Interviewer: The target is a bacterial cupin type-2 domain-containing protein.

Target sequence: MTLPQIRRVVTGHDQQGAAIISSDGPLSTVSELAAIPGTFFHEIWSTQAAPARIDNGPDPTIGPLRLPPPPNGSRIRFVDIPPDTEDFLRNGATRMKAAFSEIGDPHASTVTTESPHPLMHRTETIDYGIVISGEVTLVLDKGTADLKAGDVVIQRGTNHAWANRSDRPCRMLFILVDGKFGPEANPTRDS

Starting minibinder sequence: SEEEDEEELSDEIILLRNAMLYLLENGPSMSEEQVDEYSDAVVKRVDDFLDRRAARRAARAAQ

In silico complex, binder last:
């Protein structure tokens, strides 16, 4: 089942400094991830500095999908997470390999700057997550939380995954704020 | 149990989803060899999981 389109209203200032609506319409910067069908990234906005520049600048969502926020900035998006199914798993690894078989920089080094574990996901950000519709389970290294529409999550750079163990899509709102790990969150610290 | 089987399935799907997100973010800056090795490792892990799951379910049906 497809979730409804998102309306985006962006304000700005005219030449006299009066507040205006700069754009109002359906959000066009939507990406379905071909490797994981039913997963939609609805890119709403981003900021490039702290404090954010307040201007009439161009739409920052135009261009390739970028998952992290800009350095010192923020990024806001909706993410639609489809239900977990065995059919998805059975076919998904093959779809993943096919989708990425031509990706890679032939000039890039074989060494990456990070070696993330494939089971879990971690970013150097503070994430505000709100369940807009449906259900989702947050999975951490130790513990889980079952969430429903209206529930709020604060991710403090924690290693995590999202599971949709329901039979319908979950729409999440995410606001990501570029951050810096403190000592408790040292990504190389082992127990 | 069937509840643990469904949670186990969900966990493996989480792994696949996160692997796909990792490649979306990092793939363009990785070498082609690194992308292929990572992708192959994920495929092998998923295939091994599905084989174990099928074998366990077959063993239960034989009881």
């Amino acid at each position: 089942m497809t979730l409804p389109q998102i309306r985006r209203v962006v304000t700005g200032h005219d030449q006299q400094g009066a507040a205006i609506i700069s754009s109002d319409g359906p959000l066009s910067t939507v990406s379905e991830l071909a490797a994981i069908p039913g997963t939609f990234f609805h890119e709403i906005w981003s900021t490039q500095a702290a404090p954010a520049r307040i201007d009439n600048g161009p739409d920052p969502t135009i261009g390739p999908l970028r998952l992290p926020p800009p350095p010192n900035g923020s990024r806001i998006r909706f993410v639609d997470i489809p239900p977990d199914t065995e059919d998805f798993l059975r076919n998904g690894a093959t779809r993943m390999k096919a989708a990425f078989s031509e990706i890679g920089d032939p000039h890039a080094s074989t060494v990456t700057t990070e070696s993330p574990h494939p089971l879990m996901h971690r970013t150097e950000t503070i994430d505000y997550g709100i369940v807009i519709s449906g259900e989702v389970t947050l999975v951490l290294d130790k513990g889980t939380a079952d969430l429903k529409a209206g529930d709020v999550v604060i991710q403090r750079g924690t290693n995590h995954a999202w599971a949709n163990r329901s039979d319908r899509p979950c729409r999440m709102l995410f606001i990501l704020v570029d951050g810096k790990f403190g000592p408790e969150a040292n990504p190389t610290r082992d127990s | 149990s069937e509840e643990e089987d469904e949670e186990e399935l969900s966990d493996e799907i989480i792994l696949l989803r996160n692997a796909m997100l990792y490649l979306l973010e990092n793939g363009p800056s990785m070498s082609e060899e690194q992308v292929d090795e990572y992708s192959d490792a994920v495929v092998k892990r998923v295939d091994d999981f599905l084989d174990r799951r099928a074998a366990r379910r077959a063993a239960r049906a034989a009881q």

Designer: All structures and binding effects discussed here are computed predictions, not measurements.

Interviewer: The first trial is D11N. What happens when that charge is removed?

Designer: Binder Asp11, in the first helix, forms a salt bridge with target Arg165. Predicted binding is essentially unchanged. Asn11 only grazes Arg165, and binder Glu25 loses contact with target Pro68. The bridge seems to offer little net benefit here, and the starting design remains the incumbent.

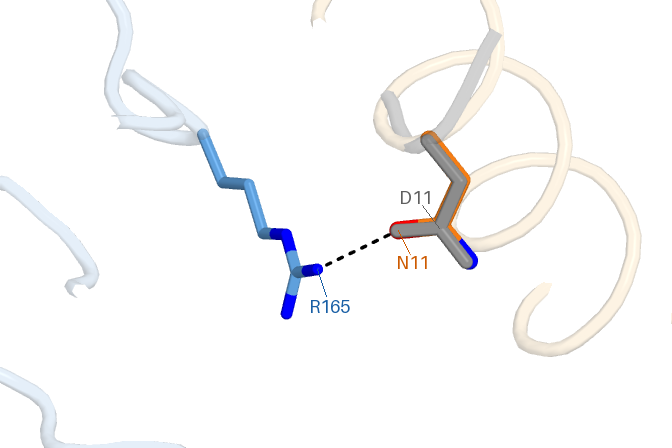
D11N beside target Arg165, with the old side chain in gray, the new one in orange and the target in blue. Each close-up shows one of several predicted models, with close polar atoms joined by dashes; the text counts only contacts that most of the models share.

Interviewer: What about Q34E, in the second helix?

Designer: Binder Gln34 just brushes target Ser109, Val111 and Thr112. The mutation is predicted to be tolerated, without enough benefit to be kept. Glu34 rests against target Thr110, and hydrogen bonds appear from binder Glu33 to Thr110 and from binder Arg17 to the backbone of target Pro82. The contacts don't explain why these additions bring no gain.

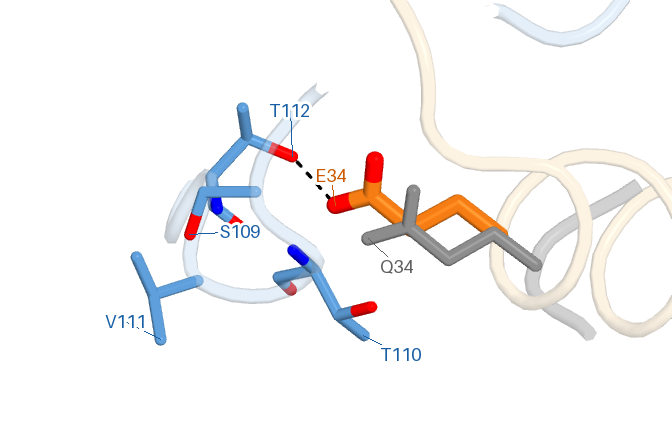
Q34E with target Ser109, Thr110, Val111 and Thr112.

Interviewer: How does I14A fare?

Designer: Binder Ile14, in the first helix, lies against Val139, Ala161 and Ala163 on the target's strands. Predicted binding is improved, and this variant becomes the incumbent. Ala14 keeps only the Ala163 contact. A branched side chain may crowd this surface, and alanine also favors a helix, so fewer contacts need not mean a poorer fit.

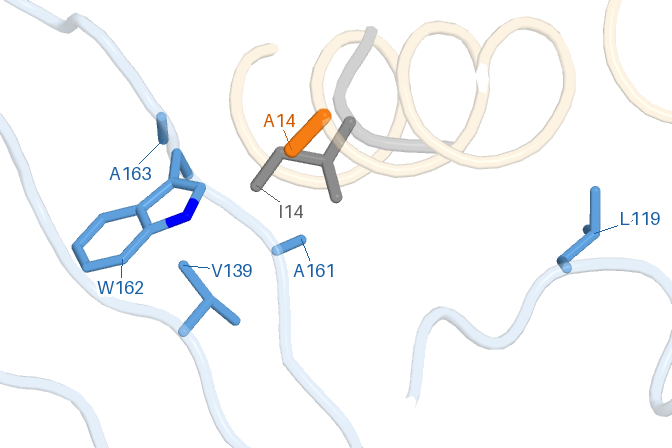
I14A with target Leu119, Val139, Ala161, Trp162 and Ala163.

Interviewer: With Ala14 in place, what does R53Y do?

Designer: Binder Arg53, in the second helix, makes a salt bridge with target Glu86. Tyrosine is predicted to be very damaging and is not kept. The variant has no reliable modelled placement, so its contacts are unknown. The likely cost is the charge pair, which a neutral ring cannot replace.

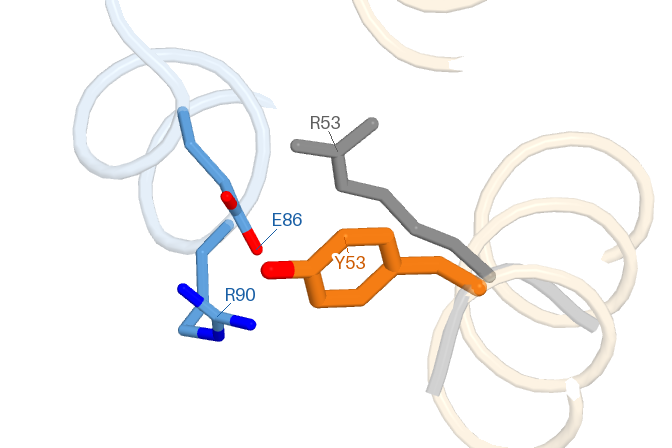
R53Y laid onto the earlier design's pose, with target Glu86 and Arg90.

Interviewer: And D11N on the Ala14 background?

Designer: Binder Asp11 still forms its salt bridge with target Arg165. This time the mutation is expected to enhance affinity, and it joins I14A in the incumbent. Asn11 now hydrogen-bonds to Arg165, which it hardly reaches in the first trial. The backgrounds differ only at position 14, so perhaps the smaller residue there lets the helix settle where the amide can make that bond.

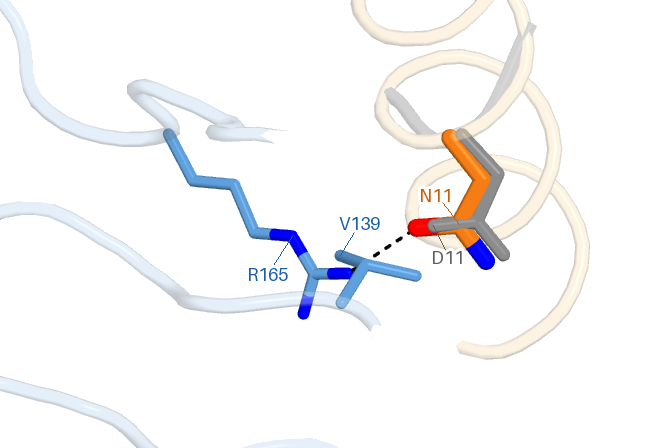
D11N with target Val139 and Arg165.

Interviewer: What comes of I13V+E32P?

Designer: Binder Ile13, in the first helix, touches target Asp84, Thr85, Phe88 and Leu89. Binder Glu32, at the start of the second helix, touches target Gly104. The pair is far superior by the score, and both mutations are carried forward.

Val13 keeps all those contacts except Thr85, while Pro32 lies along target Gly104, Asp105 and Pro106. Binder Glu7 gains a salt bridge with target Arg165. Target Leu119 gains a contact with binder Leu15 and a backbone hydrogen bond with binder Asn18, but loses binder Val42. Binder Ser10 also loses its hydrogen bond to Arg165, and Asn18 its contact with target Ala161.

Valine may ease crowding, and proline, which suits a helix's first turn, may present a rigid surface to the target's loop. Neither is tried alone, so the credit belongs to the pair.

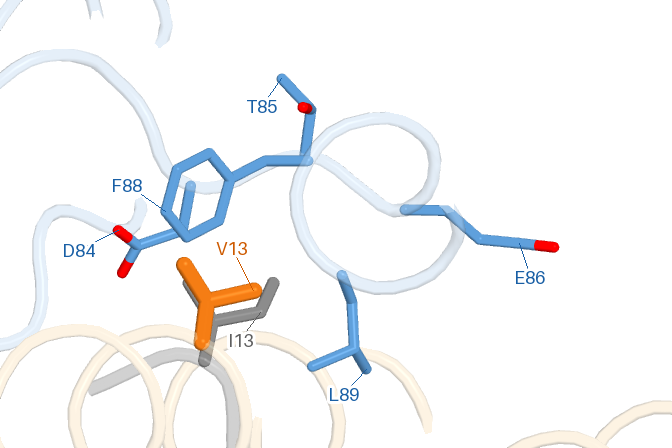
I13V with target Asp84, Thr85, Glu86, Phe88 and Leu89.

Interviewer: How does S10N compare with that incumbent?

Designer: Binder Ser10, in the first helix, hydrogen-bonds to target Asp84 and sits against target Arg165. Predicted binding is greatly reduced, so serine stays. Asn10 preserves both interactions, but Arg165 loses its salt bridge with binder Glu7 and its hydrogen bond with binder Asn11. The larger side chain plausibly disturbs its neighbors' polar network while satisfying its own partners.

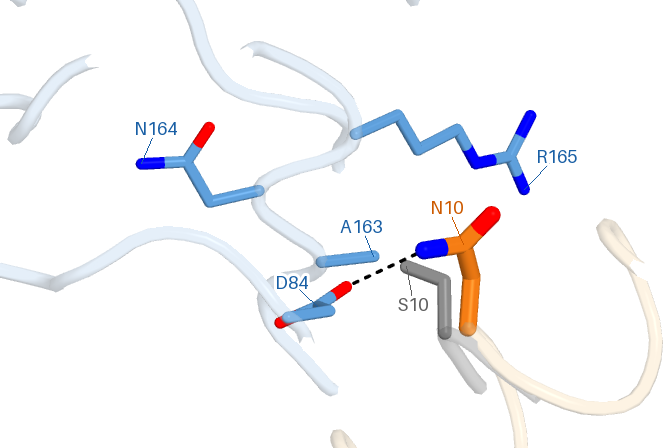
S10N with target Asp84, Ala163, Asn164 and Arg165.

Interviewer: What about N11Q+E37Y?

Designer: Binder Asn11 hydrogen-bonds to target Arg165, while binder Glu37, in the second helix, scarcely meets target Glu114. The combination is predicted to weaken binding sharply and is dropped. The binder adopts a different pose, with Gln11 making no consistent contact. Tyr37 touches target Gln48, Pro60 and Pro70 and hydrogen-bonds to the Pro60 backbone. The longer amide may fit poorly, or the tyrosine may favor another surface; this trial cannot separate the two.

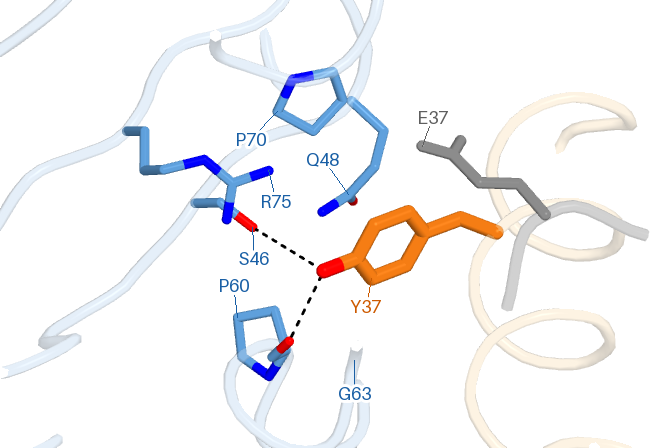
E37Y with the old binder laid onto the new pose, near target residues including Gln48, Pro60 and Pro70.

Interviewer: What does E25N do?

Designer: Binder Glu25, late in the first helix, rests on target loop residues Leu67 and Pro68. The variant is far inferior by the score and is set aside. No dependable pose emerges. Asparagine may be too short to reach the loop, or the charge may matter, although Glu25 shows no salt bridge.

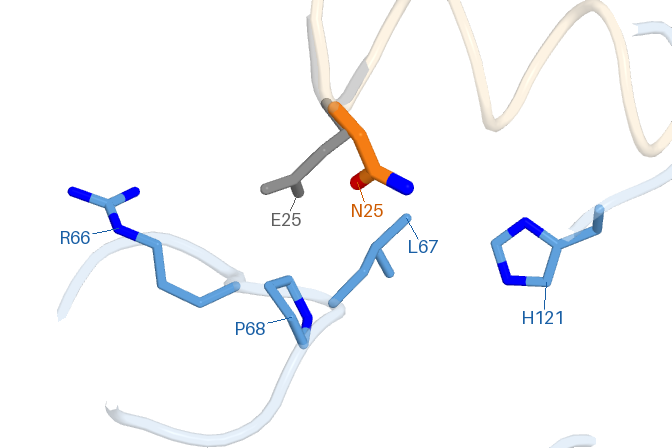
E25N laid onto the earlier design's pose, with target Arg66, Leu67, Pro68 and His121.

Interviewer: And L50H, in the second helix?

Designer: Binder Leu50 lies against Leu89 and Arg90 in a target helix. Histidine is expected to reduce affinity greatly, so leucine stays. The variant cannot be placed with confidence. A polar ring is probably a poor partner for the target's leucine and the aliphatic stem of its arginine.

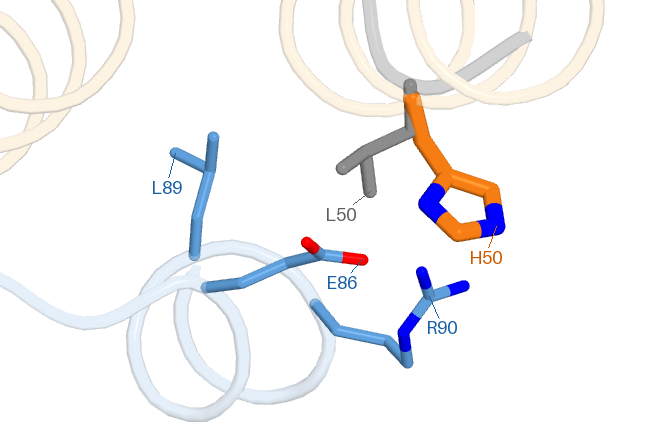
L50H laid onto the earlier design's pose, with target Glu86, Leu89 and Arg90.

Interviewer: What is the prediction for D40W?

Designer: Binder Asp40, also in the second helix, forms a salt bridge with target Lys97. The mutation is predicted to be severely damaging and is not adopted. Its pose is uncertain too. Tryptophan removes the complementary charge and adds considerable bulk, and either could be responsible.

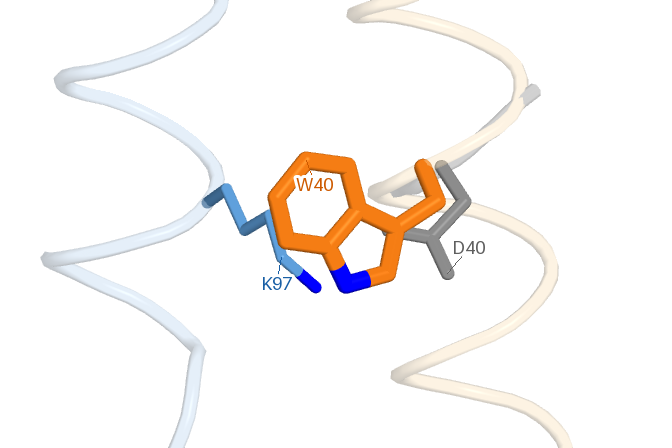
D40W laid onto the earlier design's pose, with target Lys97.

Interviewer: Back at position 10, how does S10A fare?

Designer: Binder Ser10 has its hydrogen bond to target Asp84 and its contact with target Arg165. Alanine is predicted to weaken binding greatly, and the incumbent stands. Ala10 touches both residues but has no hydroxyl to make the bond. Together with S10N, this suggests the site needs both small size and hydrogen bonding.

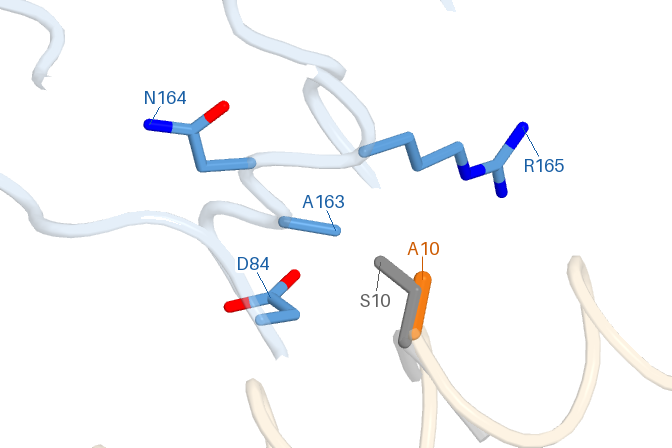
S10A with target Asp84, Ala163, Asn164 and Arg165.

Interviewer: And S10I+S31R?

Designer: Binder Ser10 has those same partners, while binder Ser31, in the loop between the helices, only skims target Gly104, Asp105, Ala108 and Ser109. Predicted binding is sharply reduced, and neither mutation is kept. There is no trustworthy pose to inspect. A bulky, nonpolar residue at position 10 would fit the earlier losses there, but Arg31 may also contribute.

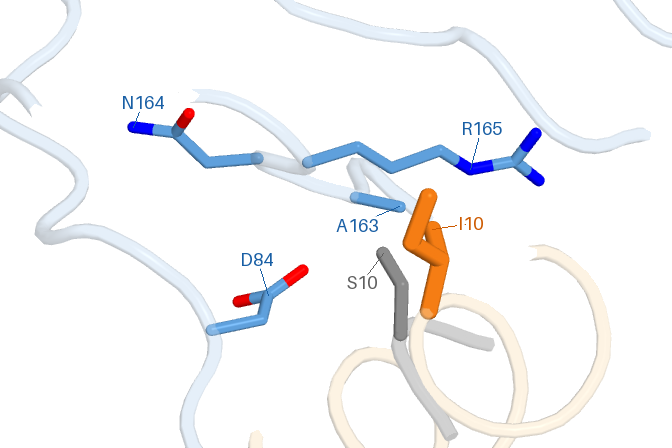
S10I laid onto the earlier design's pose, with target Asp84, Ala163, Asn164 and Arg165.

Interviewer: What happens with Y22L?

Designer: Binder Tyr22, in the first helix, makes only glancing contact with target His117 in the incumbent. Predicted binding is about unchanged, so tyrosine stays. Leu22 brushes target Pro118 and His121, while binder Asn18 gains contact with target Ala161 and binder Leu24 with target Leu67. The aromatic ring apparently contributes little.

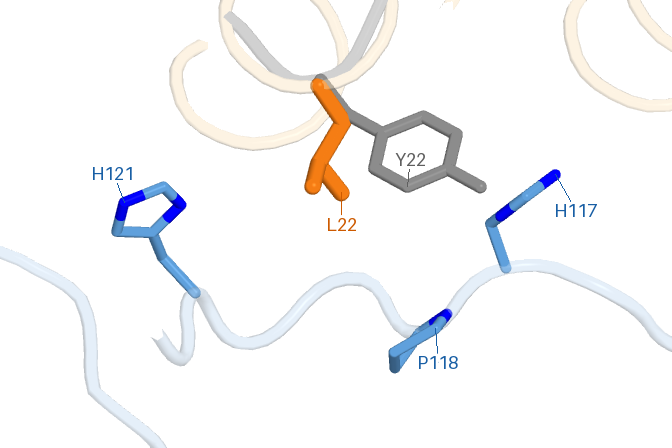
Y22L with target His117, Pro118 and His121.

Interviewer: How about S29A?

Designer: Binder Ser29, at the end of the first helix, hardly reaches target Ala108. Alanine is predicted to be tolerated but does not displace the incumbent. Ala29 makes the same marginal contact, suggesting that the interface does not depend on this hydroxyl.

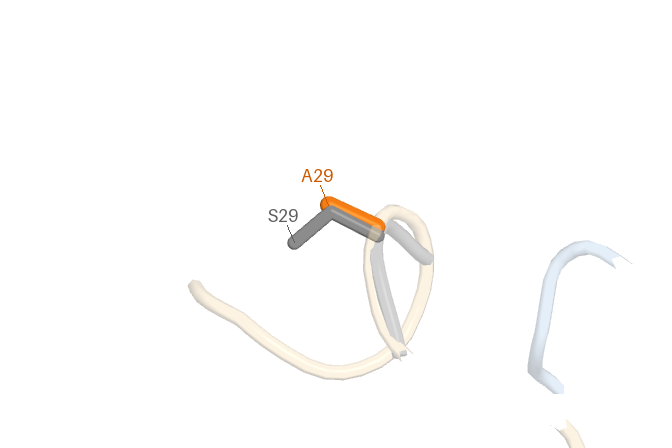
S29A, with no target residue close enough to be drawn.

Interviewer: What does L15V do?

Designer: Binder Leu15, in the first helix, nestles against target loop residues Leu119 and Met120. Valine is expected to reduce affinity and is not kept. Val15 reaches only Leu119. Binder Asn18 loses contact with target His121 and binder Val43 with target Lys97, though binder Tyr38 gains one with target Pro118. Leucine's extra length probably helps it cover this loop.

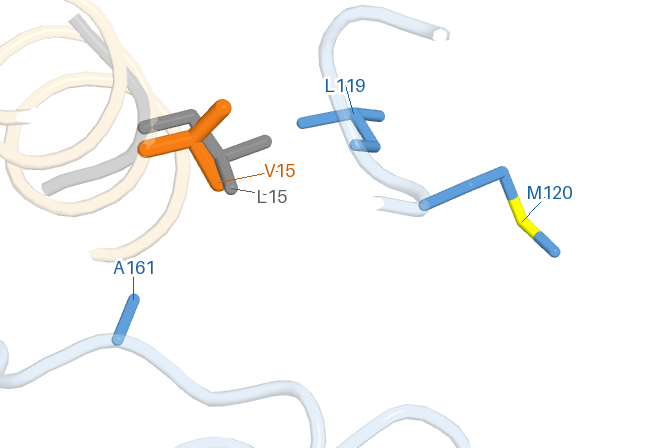
L15V with target Leu119, Met120 and Ala161.

Interviewer: And R17I?

Designer: Binder Arg17, midway along the first helix, touches target Ile36, forms a salt bridge with target Asp84 and hydrogen-bonds to the backbone of target Trp162. The variant is far inferior by the score, so arginine stays. Ile17 touches target Ile36 and Phe88 but makes neither polar interaction. The added hydrophobic contact apparently cannot replace them.

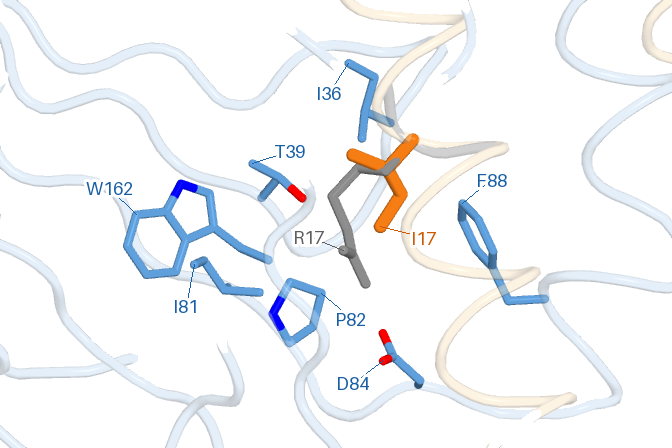
R17I among target residues including Ile36, Asp84, Phe88 and Trp162.

Interviewer: Which design is best overall?

Designer: The one carrying D11N+I13V+A14 from I14A and E32P, which is far superior to the start by the score and has a confidently predicted interface.

Final sequence: SEEEDEEELSNEVALLRNAMLYLLENGPSMSPEQVDEYSDAVVKRVDDFLDRRAARRAARAAQ

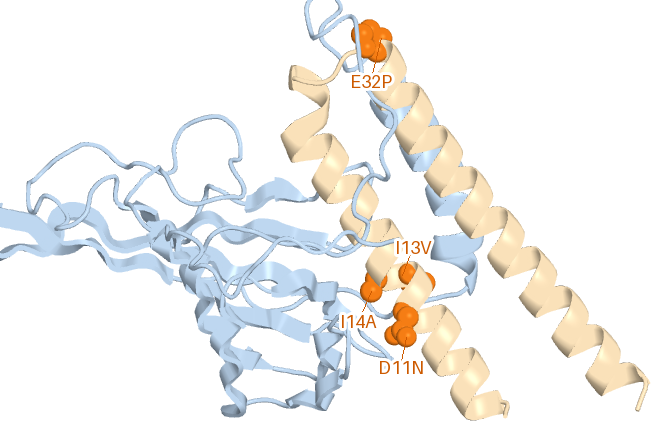
The whole final complex, with the target pale blue, the binder pale orange and the side chains that differ from the start as orange spheres.

Interviewer: What does this target want from a binder?

Designer: The predictions favor a closely fitted polar network around target Asp84 and Arg165. On the binder, that means arginine at 17 and a small hydrogen-bonding serine at 10, with Glu7 and Asn11 engaging Arg165. Alanine is preferred to isoleucine at 14, and Asn11 shows its advantage only with that alanine present. Val13 and Pro32 are favored as a pair.

They also favor binder leucines at 15, against target Leu119 and Met120, and at 50, against target Leu89 and Arg90. Binder Asp40 and Arg53 should keep their charges opposite target Lys97 and Glu86, and binder Glu25 its place beside target Leu67 and Pro68. Binder Leu16, Met20, Leu23 and Leu24 cover a modelled hydrophobic surface that includes target Phe88, Met96 and Phe100, though no trial tests them.

Binder positions 22, 29 and 34 tolerate the substitutions tried. The predictions argue against enlarging Ser10 or removing its hydroxyl, shortening Leu15, making Leu50 polar, or trading the charged residues at 17, 25, 40 and 53 for neutral ones.